Shaping a nanobody against archaeal NusA

The starting design is a nanobody modelled against NusA, a probable transcription termination protein from Archaea. Every structure and binding change described here is computed, with none measured at the bench.

Target sequence: MRKVVLDTKTMQTIALFEKQTRAAIKDCIVTDDQVVFIVEEGEIAKAIGKGGSNVRELERRLRKRIRVIEFSPTLERFVLNVISPLEVKSIRVDGDKVFLDAKDLKTRGLLIGRGASNLRFFESIIKRYYPIEELRVS

Starting nanobody: QVQLQESGGGLVQAGGSLRLSCTTSGFTDDLYVLSWFRQAPGEEREFVGRIIRVTGDTRYADSVKGRFTISRDNAKNTFYLQMNSLKTEDTAVYYCAAKRLFGSGYYWGQGTQVTVSS

The predicted pose of the binder on its target:
């Protein structure tokens, strides 16, 4: 069985990001409508740039919405970074499940998204670094 | 593809009031954070306050708490900065800015001058 070859588009996107921002990148996820960059702890300001300049240039070059997420070696902090700017009152970790207590009903709806699409996306990002089974909104 | 335009700047005496408007156009459906910033000559751009478009939650810099109020009219794609009890140190170019729910970039207006005379 052959090993899956890394996407050339993703590698080119990483190279562009590093050239534009000089930030230490940890990961890159390319979807049809956006690119998500995960940067090392402490690198978020450099990645975004003064006044958001780096993100604007990357959006222009890639013709996709750009999202930058700062990695954290703490699960709860990383979850907060992934869901930002949505707010929660608390995060509860119970075994391998993570429960979000949304600030209000509108925020709960946005955390979940249509057909749970936002929630599944957040979960997929967290699972790249943490062995959680499930992300849920209470 | 979001454009922001400030209006309402001008000259006002200390102790007076002024209301700024920011009209957003283009793809505005997923704008989430609506913010005001200001920049005095020779200084860095300073956060003034922001409103969450969908919830109406506000937050302000300490220097303007109790004097400035942010509101929005989502039907008109417009948000406002009501400035009361103005001081000469409030003199600056005021910028509106917006951030999308799932984007890391800010969209900026061109700025409007506010001058507070003693």
């Amino acid at each position: 069985m052959r090993k899956v070859v890394l996407d050339t588009k993703t590698m080119q996107t990483i190279a562009l990001f590093e050239k534009q921002t000089r930030a230490a990148i940890k990961d890159c996820i390319v979807t049809d409508d956006q690119v998500v960059f995960i940067v090392e702890e402490g690198e978020i300001a450099k990645a975004i740039g003064k006044g958001g300049s780096n993100v604007r240039e990357l959006e222009r070059r890639l013709r996709k919405r750009i999202r930058v997420i700062e990695f954290s070696p703490t699960l709860e902090r990383f979850v907060l970074n992934v869901i930002s700017p949505l707010e929660v009152k608390s995060i509860r970790v119970d075994g391998d499940k993570v429960f979000l207590d949304a600030k209000d009903l509108k925020t709960r709806g946005l955390l979940i998204g249509r057909g749970a699409s936002n929630l599944r996306f957040f979960e997929s990002i967290i699972k790249r670094y943490y062995p959680i089974e499930e992300l849920r909104v209470s | 593809q979001v454009q922001l335009q400030e209006s309402g700047g001008g000259l006002v005496q200390a102790g007076g009031s002024l209301r700024l408007s920011c009209t957003t156009s283009g793809f505005t459906d997923d704008l989430y954070v609506l913010s005001w910033f200001r920049q005095a000559p020779g200084e860095e751009r300073e956060f003034v306050g922001r409103i969450i478009r969908v919830t109406g939650d506000t937050r302000y810099a300490d220097s303007v708490k109790g004097r400035f109020t942010i509101s929005r009219d989502n039907a008109k794609n417009t948000f406002y900065l009501q400035m009361n009890s103005l001081k000469t140190e409030d003199t600056a170019v005021y910028y509106c800015a917006a951030k999308r729910l799932f984007g890391s970039g800010y969209y900026w207006g061109q700025g409007t001058q506010v001058t507070v005379s003693s």

Numbering runs sequentially along each chain, without an antibody scheme. The binder's CDR3 rests L101 and F102 on a largely hydrophobic patch around target L86, while S104 hydrogen-bonds to the backbone of a target strand. In CDR1, D30 forms a salt bridge with target R65, and in CDR2, D57 forms one with target K103. Each trial alters the template, meaning the best design so far.

Trial 1. What does D30Y/Y32S/T55R/S104M do?

Prediction: The combination is harmful. In the template, D30 pairs with target R65, Y32 lies against target P85 and L86, T55 grazes the surface, and S104 bonds to the backbone of target I66 and V68. The variant cannot be placed reliably, and no single replacement can be blamed.

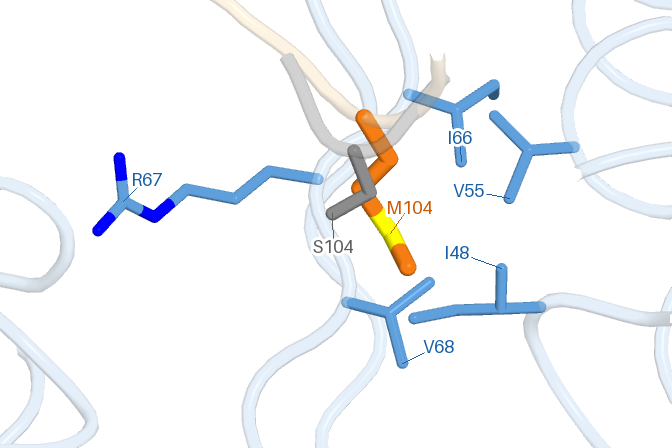
S104M is overlaid on the template's pose near target V55, I66 and V68, with the old side chain gray, the new one orange and target residues blue. In every panel, a dashed line is a polar contact in that particular model; a bond that most other predictions lack is treated as absent in the text.

Trial 2. How does F102A fare?

Prediction: It is harmful. F102 nestles against target R67, L86, N118 and F122. The variant's position is uncertain, but alanine is probably too small to cover the surface the ring did.

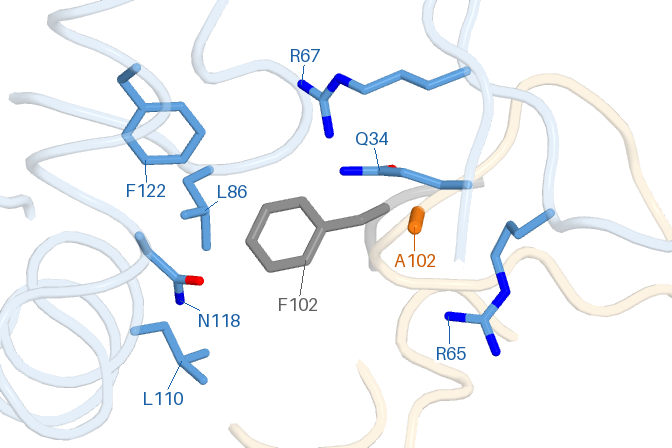
F102A is overlaid on the template's pose near target R67, L86, N118 and F122.

Trial 3. What follows from L101M?

Prediction: This replacement is harmful. L101 contacts target P85, L86 and L110, whereas methionine yields no dependable pose. Both are hydrophobic, so leucine's branched shape may matter.

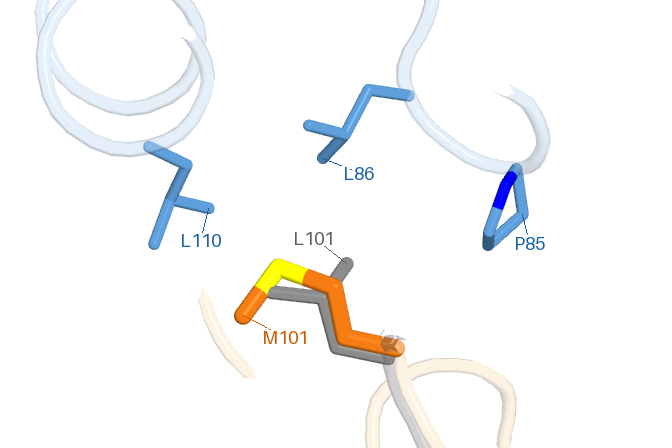
L101M is shown with target P85, L86 and L110.

Trial 4. What is the effect of D30W?

Prediction: The effect is harmful. Tryptophan lacks the charge that pairs D30 with target R65, a plausible cause, although the new contacts are too uncertain to read.

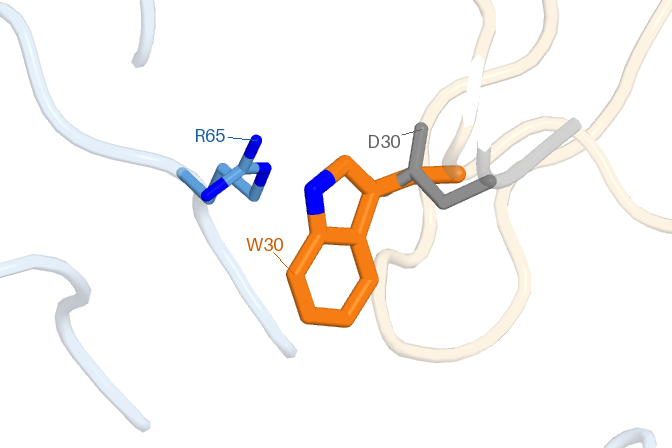
D30W is shown beside target R65.

Trial 5. What happens with V54Y?

Prediction: Tyrosine is harmful here. V54, in CDR2, makes a backbone hydrogen bond to target K106. The variant has no trustworthy placement, and the large ring may simply fit poorly.

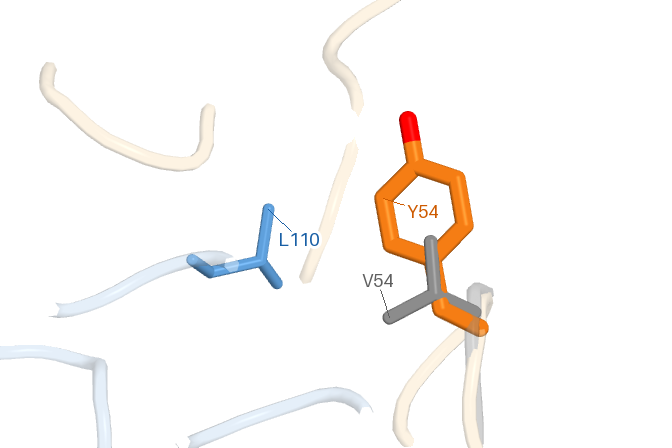
V54Y is shown beside target L110.

Trial 6. How about Y107N?

Prediction: The change is harmful. Y107, in CDR3, only brushes target E59, and the variant cannot be positioned with confidence. So faint a contact does not explain the loss.

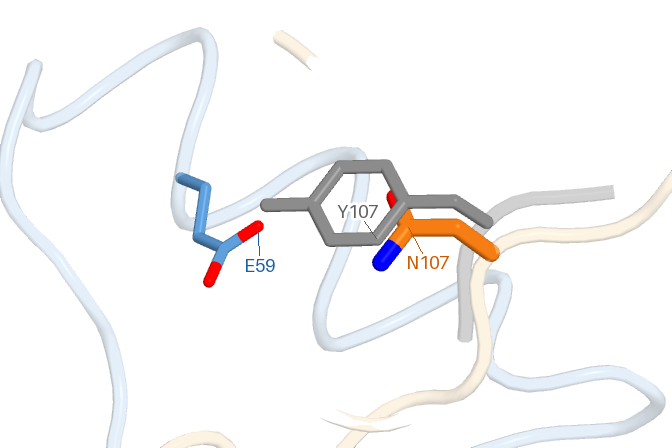
Y107N is shown beside target E59.

Trial 7. What does V54Q do?

Prediction: It is helpful, and it joins the template. Glutamine keeps the backbone bond to target K106 and adds packing against target L110, though binder F102 loses touch with target L86. A flexible chain may reach farther than valine while fitting more easily than tyrosine.

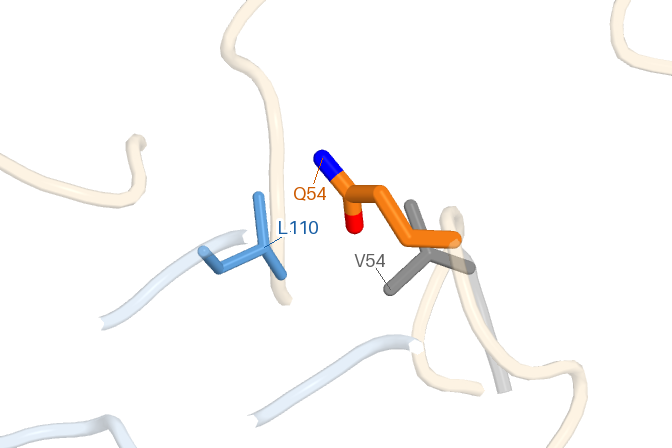
V54Q is shown beside target L110.

Trial 8. How does Y32F fare?

Prediction: Removing the hydroxyl is harmful. Y32 now touches target P85, L86 and L110, and phenylalanine keeps only P85 and L86. Binder R59 also loses a salt bridge to target E87, so the cost may extend beyond CDR1.

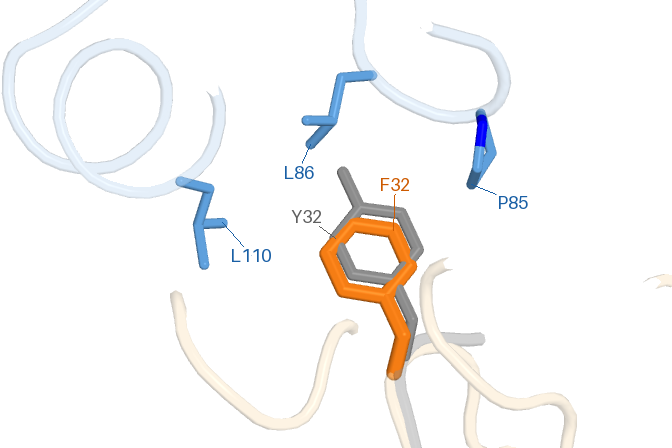
Y32F is shown with target P85, L86 and L110.

Trial 9. What follows from Y107F?

Prediction: This is very harmful. In the current template Y107 hydrogen-bonds to target E59. Phenylalanine keeps the ring yet gives no reliable pose, suggesting that the hydroxyl matters.

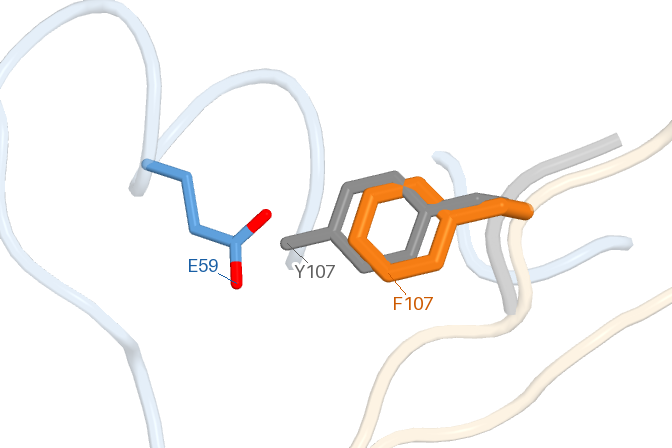
Y107F is shown beside target E59.

Trial 10. What happens with D30Y/Y32L/L101F/G103A?

Prediction: Together they are strongly harmful. The set removes the charge facing target R65, reshapes side chains resting on target P85 and L86, and adds a methyl group near target I66. The resulting placement is uncertain, and the effects cannot be separated.

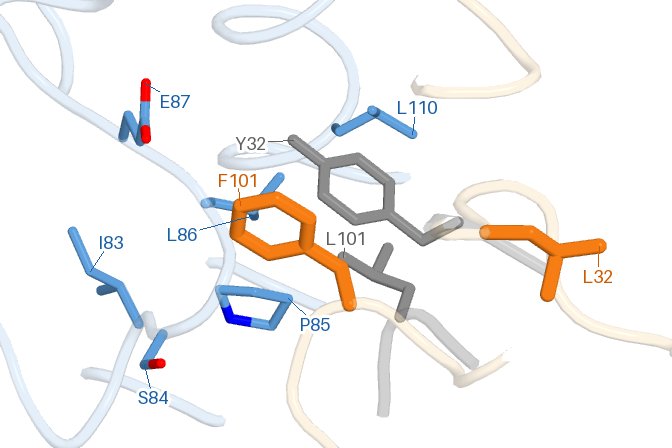
L101F and Y32L are overlaid on the template's pose near target P85, L86 and L110.

Trial 11. What is the effect of Y32M/D57H/L101Y/S104R?

Prediction: The set is very harmful. Beforehand, Y32 and L101 cover target P85 and L86, D57 pairs with target K103, and S104 tucks against target I48, V55 and V68. Arginine may suit that hydrophobic niche badly, but with no credible pose and several replacements, this remains a guess.

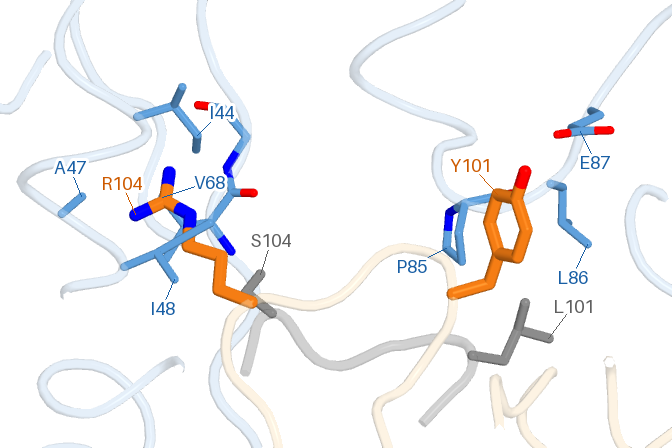
L101Y and S104R are overlaid on the template's pose near target I48, V68, P85 and L86.

Trial 12. How about R100Y?

Prediction: It is very helpful and is carried forward. R100, in CDR3, presses against target R65, bringing positive charges together. Tyrosine keeps the packing and presumably relieves the repulsion. The whole pose shifts: binder R50 gains a salt bridge to target E87, I52 meets target P85, and F102 regains target L86. Meanwhile D30 loses its salt bridge and Y32 leaves target P85 and L86, so contacts that seem important in one pose may be dispensable in another.

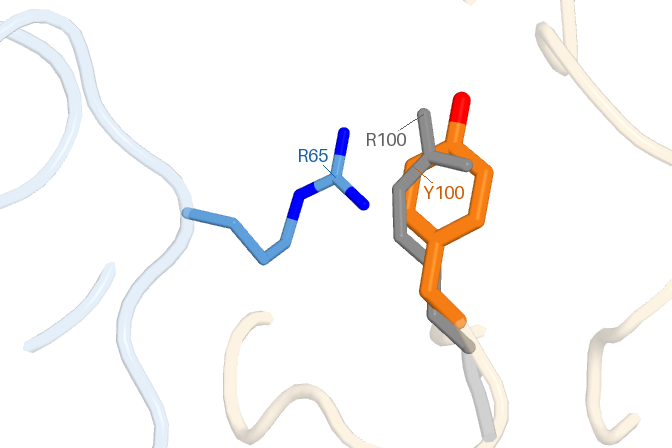
R100Y is shown beside target R65.

Trial 13. What does I52Q do?

Prediction: The replacement is severely harmful. I52, in CDR2, sits against target P85, while glutamine merely skims target L110. Binder R50 loses its bridge to target E87, and D57 switches from target K103 to K106. A polar amide probably suits the proline ring less well than isoleucine does.

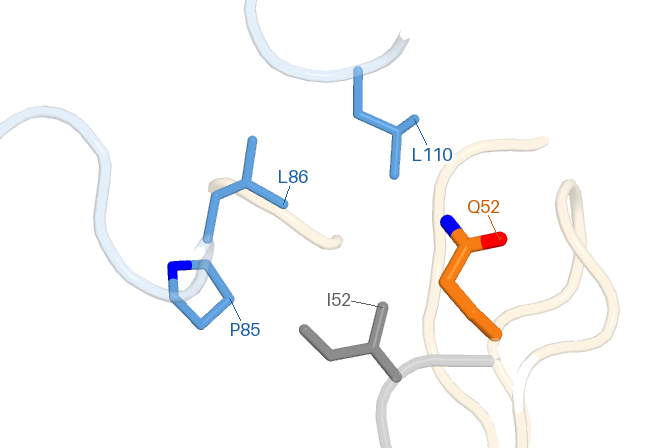
I52Q is shown with target P85, L86 and L110.

Trial 14. How does L31E fare?

Prediction: It is harmless but brings no gain, so the template stands. In CDR1, glutamate packs against target L110, which leucine hardly reaches, and binder E44 gains a salt bridge to target K50. Added contacts need not improve predicted binding.

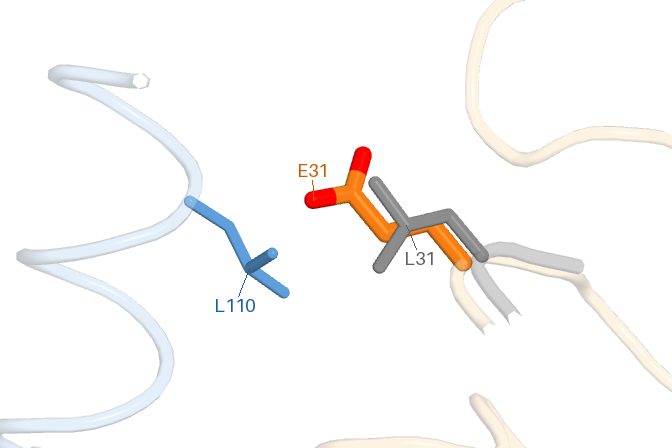
L31E is shown beside target L110.

Trial 15. What follows from G103Y?

Prediction: The change is harmless, with no real benefit, and is not kept. G103 lightly touches the target strand from R65 to R67, while tyrosine lies against target Q34 and R65. There seems to be room for a side chain, although binder S104 loses packing with target R67.

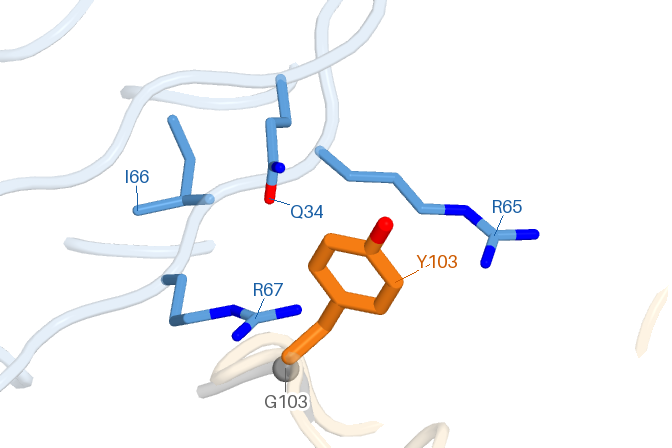
G103Y is shown with target Q34, R65, I66 and R67.

Trial 16. What happens with Y107Q?

Prediction: Glutamine is very harmful. Y107 now leans on target R56 and hydrogen-bonds to it, whereas glutamine scarcely reaches target E59. Binder D30 and Y32 recover their earlier contacts as R50 and I52 lose theirs, suggesting that tyrosine helps hold the shifted pose.

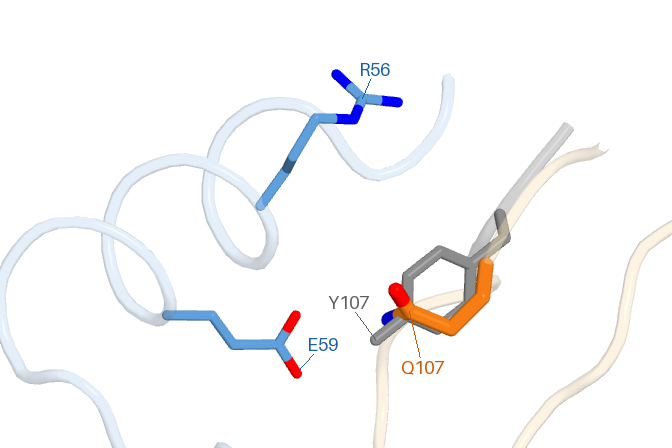
Y107Q is shown with target R56 and E59.

Trial 17. What is the effect of L31E/Q54I/G103E/G105L?

Prediction: The combination is helpful and becomes the template. Each old residue makes only glancing contact. Now E31 packs against target L110, I54 against target K106 and L110, and L105 against target V55, R56 and E59, while E103 forms a salt bridge with target R65. Binder I52, Y100 and L101 give up some packing. Fuller coverage and a matched charge may explain the gain, but no replacement can be credited alone, and L31E by itself is neutral.

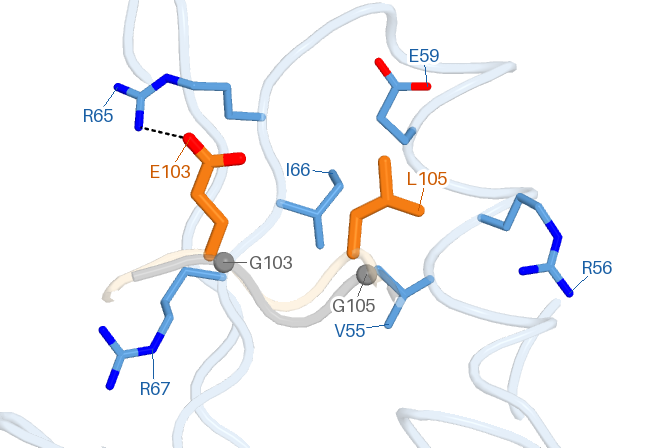
G105L and G103E are shown with target V55, R56, E59 and R65.

The best design overall carries L31E/V54I/R100Y/G103E/G105L and is predicted to bind far better than the start, with a confidently modelled interface.

Final nanobody: QVQLQESGGGLVQAGGSLRLSCTTSGFTDDEYVLSWFRQAPGEEREFVGRIIRITGDTRYADSVKGRFTISRDNAKNTFYLQMNSLKTEDTAVYYCAAKYLFESLYYWGQGTQVTVSS

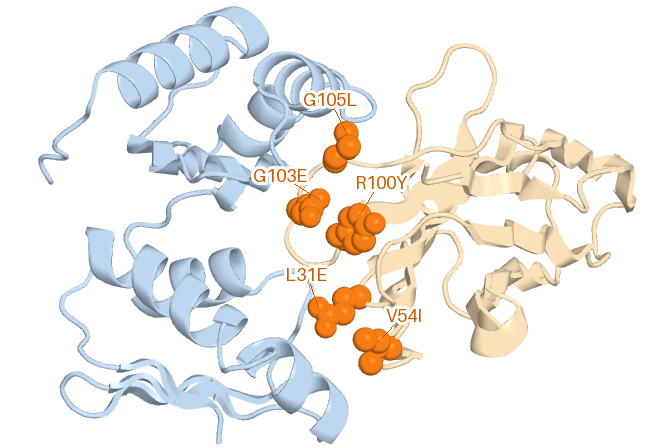
The final complex shows the target in pale blue and the binder in pale orange, with side chains that differ from the start as orange spheres.

Against this target, the predictions favor an interface carried largely by CDR3. Leucine at 101 and phenylalanine at 102 cover the patch formed by target P85, L86, L110 and F122, and a small serine at 104 bonds to the strand backbone. Near target R65, they favor uncharged tyrosine over arginine at 100. Glutamates at 31 and 103 with branched hydrophobic residues at 54 and 105 are favored as a group. CDR2 supplies complementary charges, with R50 and R59 facing target E87 and D57 facing target K103.

The predictions argue against shrinking F102, putting methionine at 101 or placing tyrosine at 54. They also favor keeping I52 nonpolar and retaining both the ring and hydroxyl of Y107, even though neither residue is a main contact in the final model.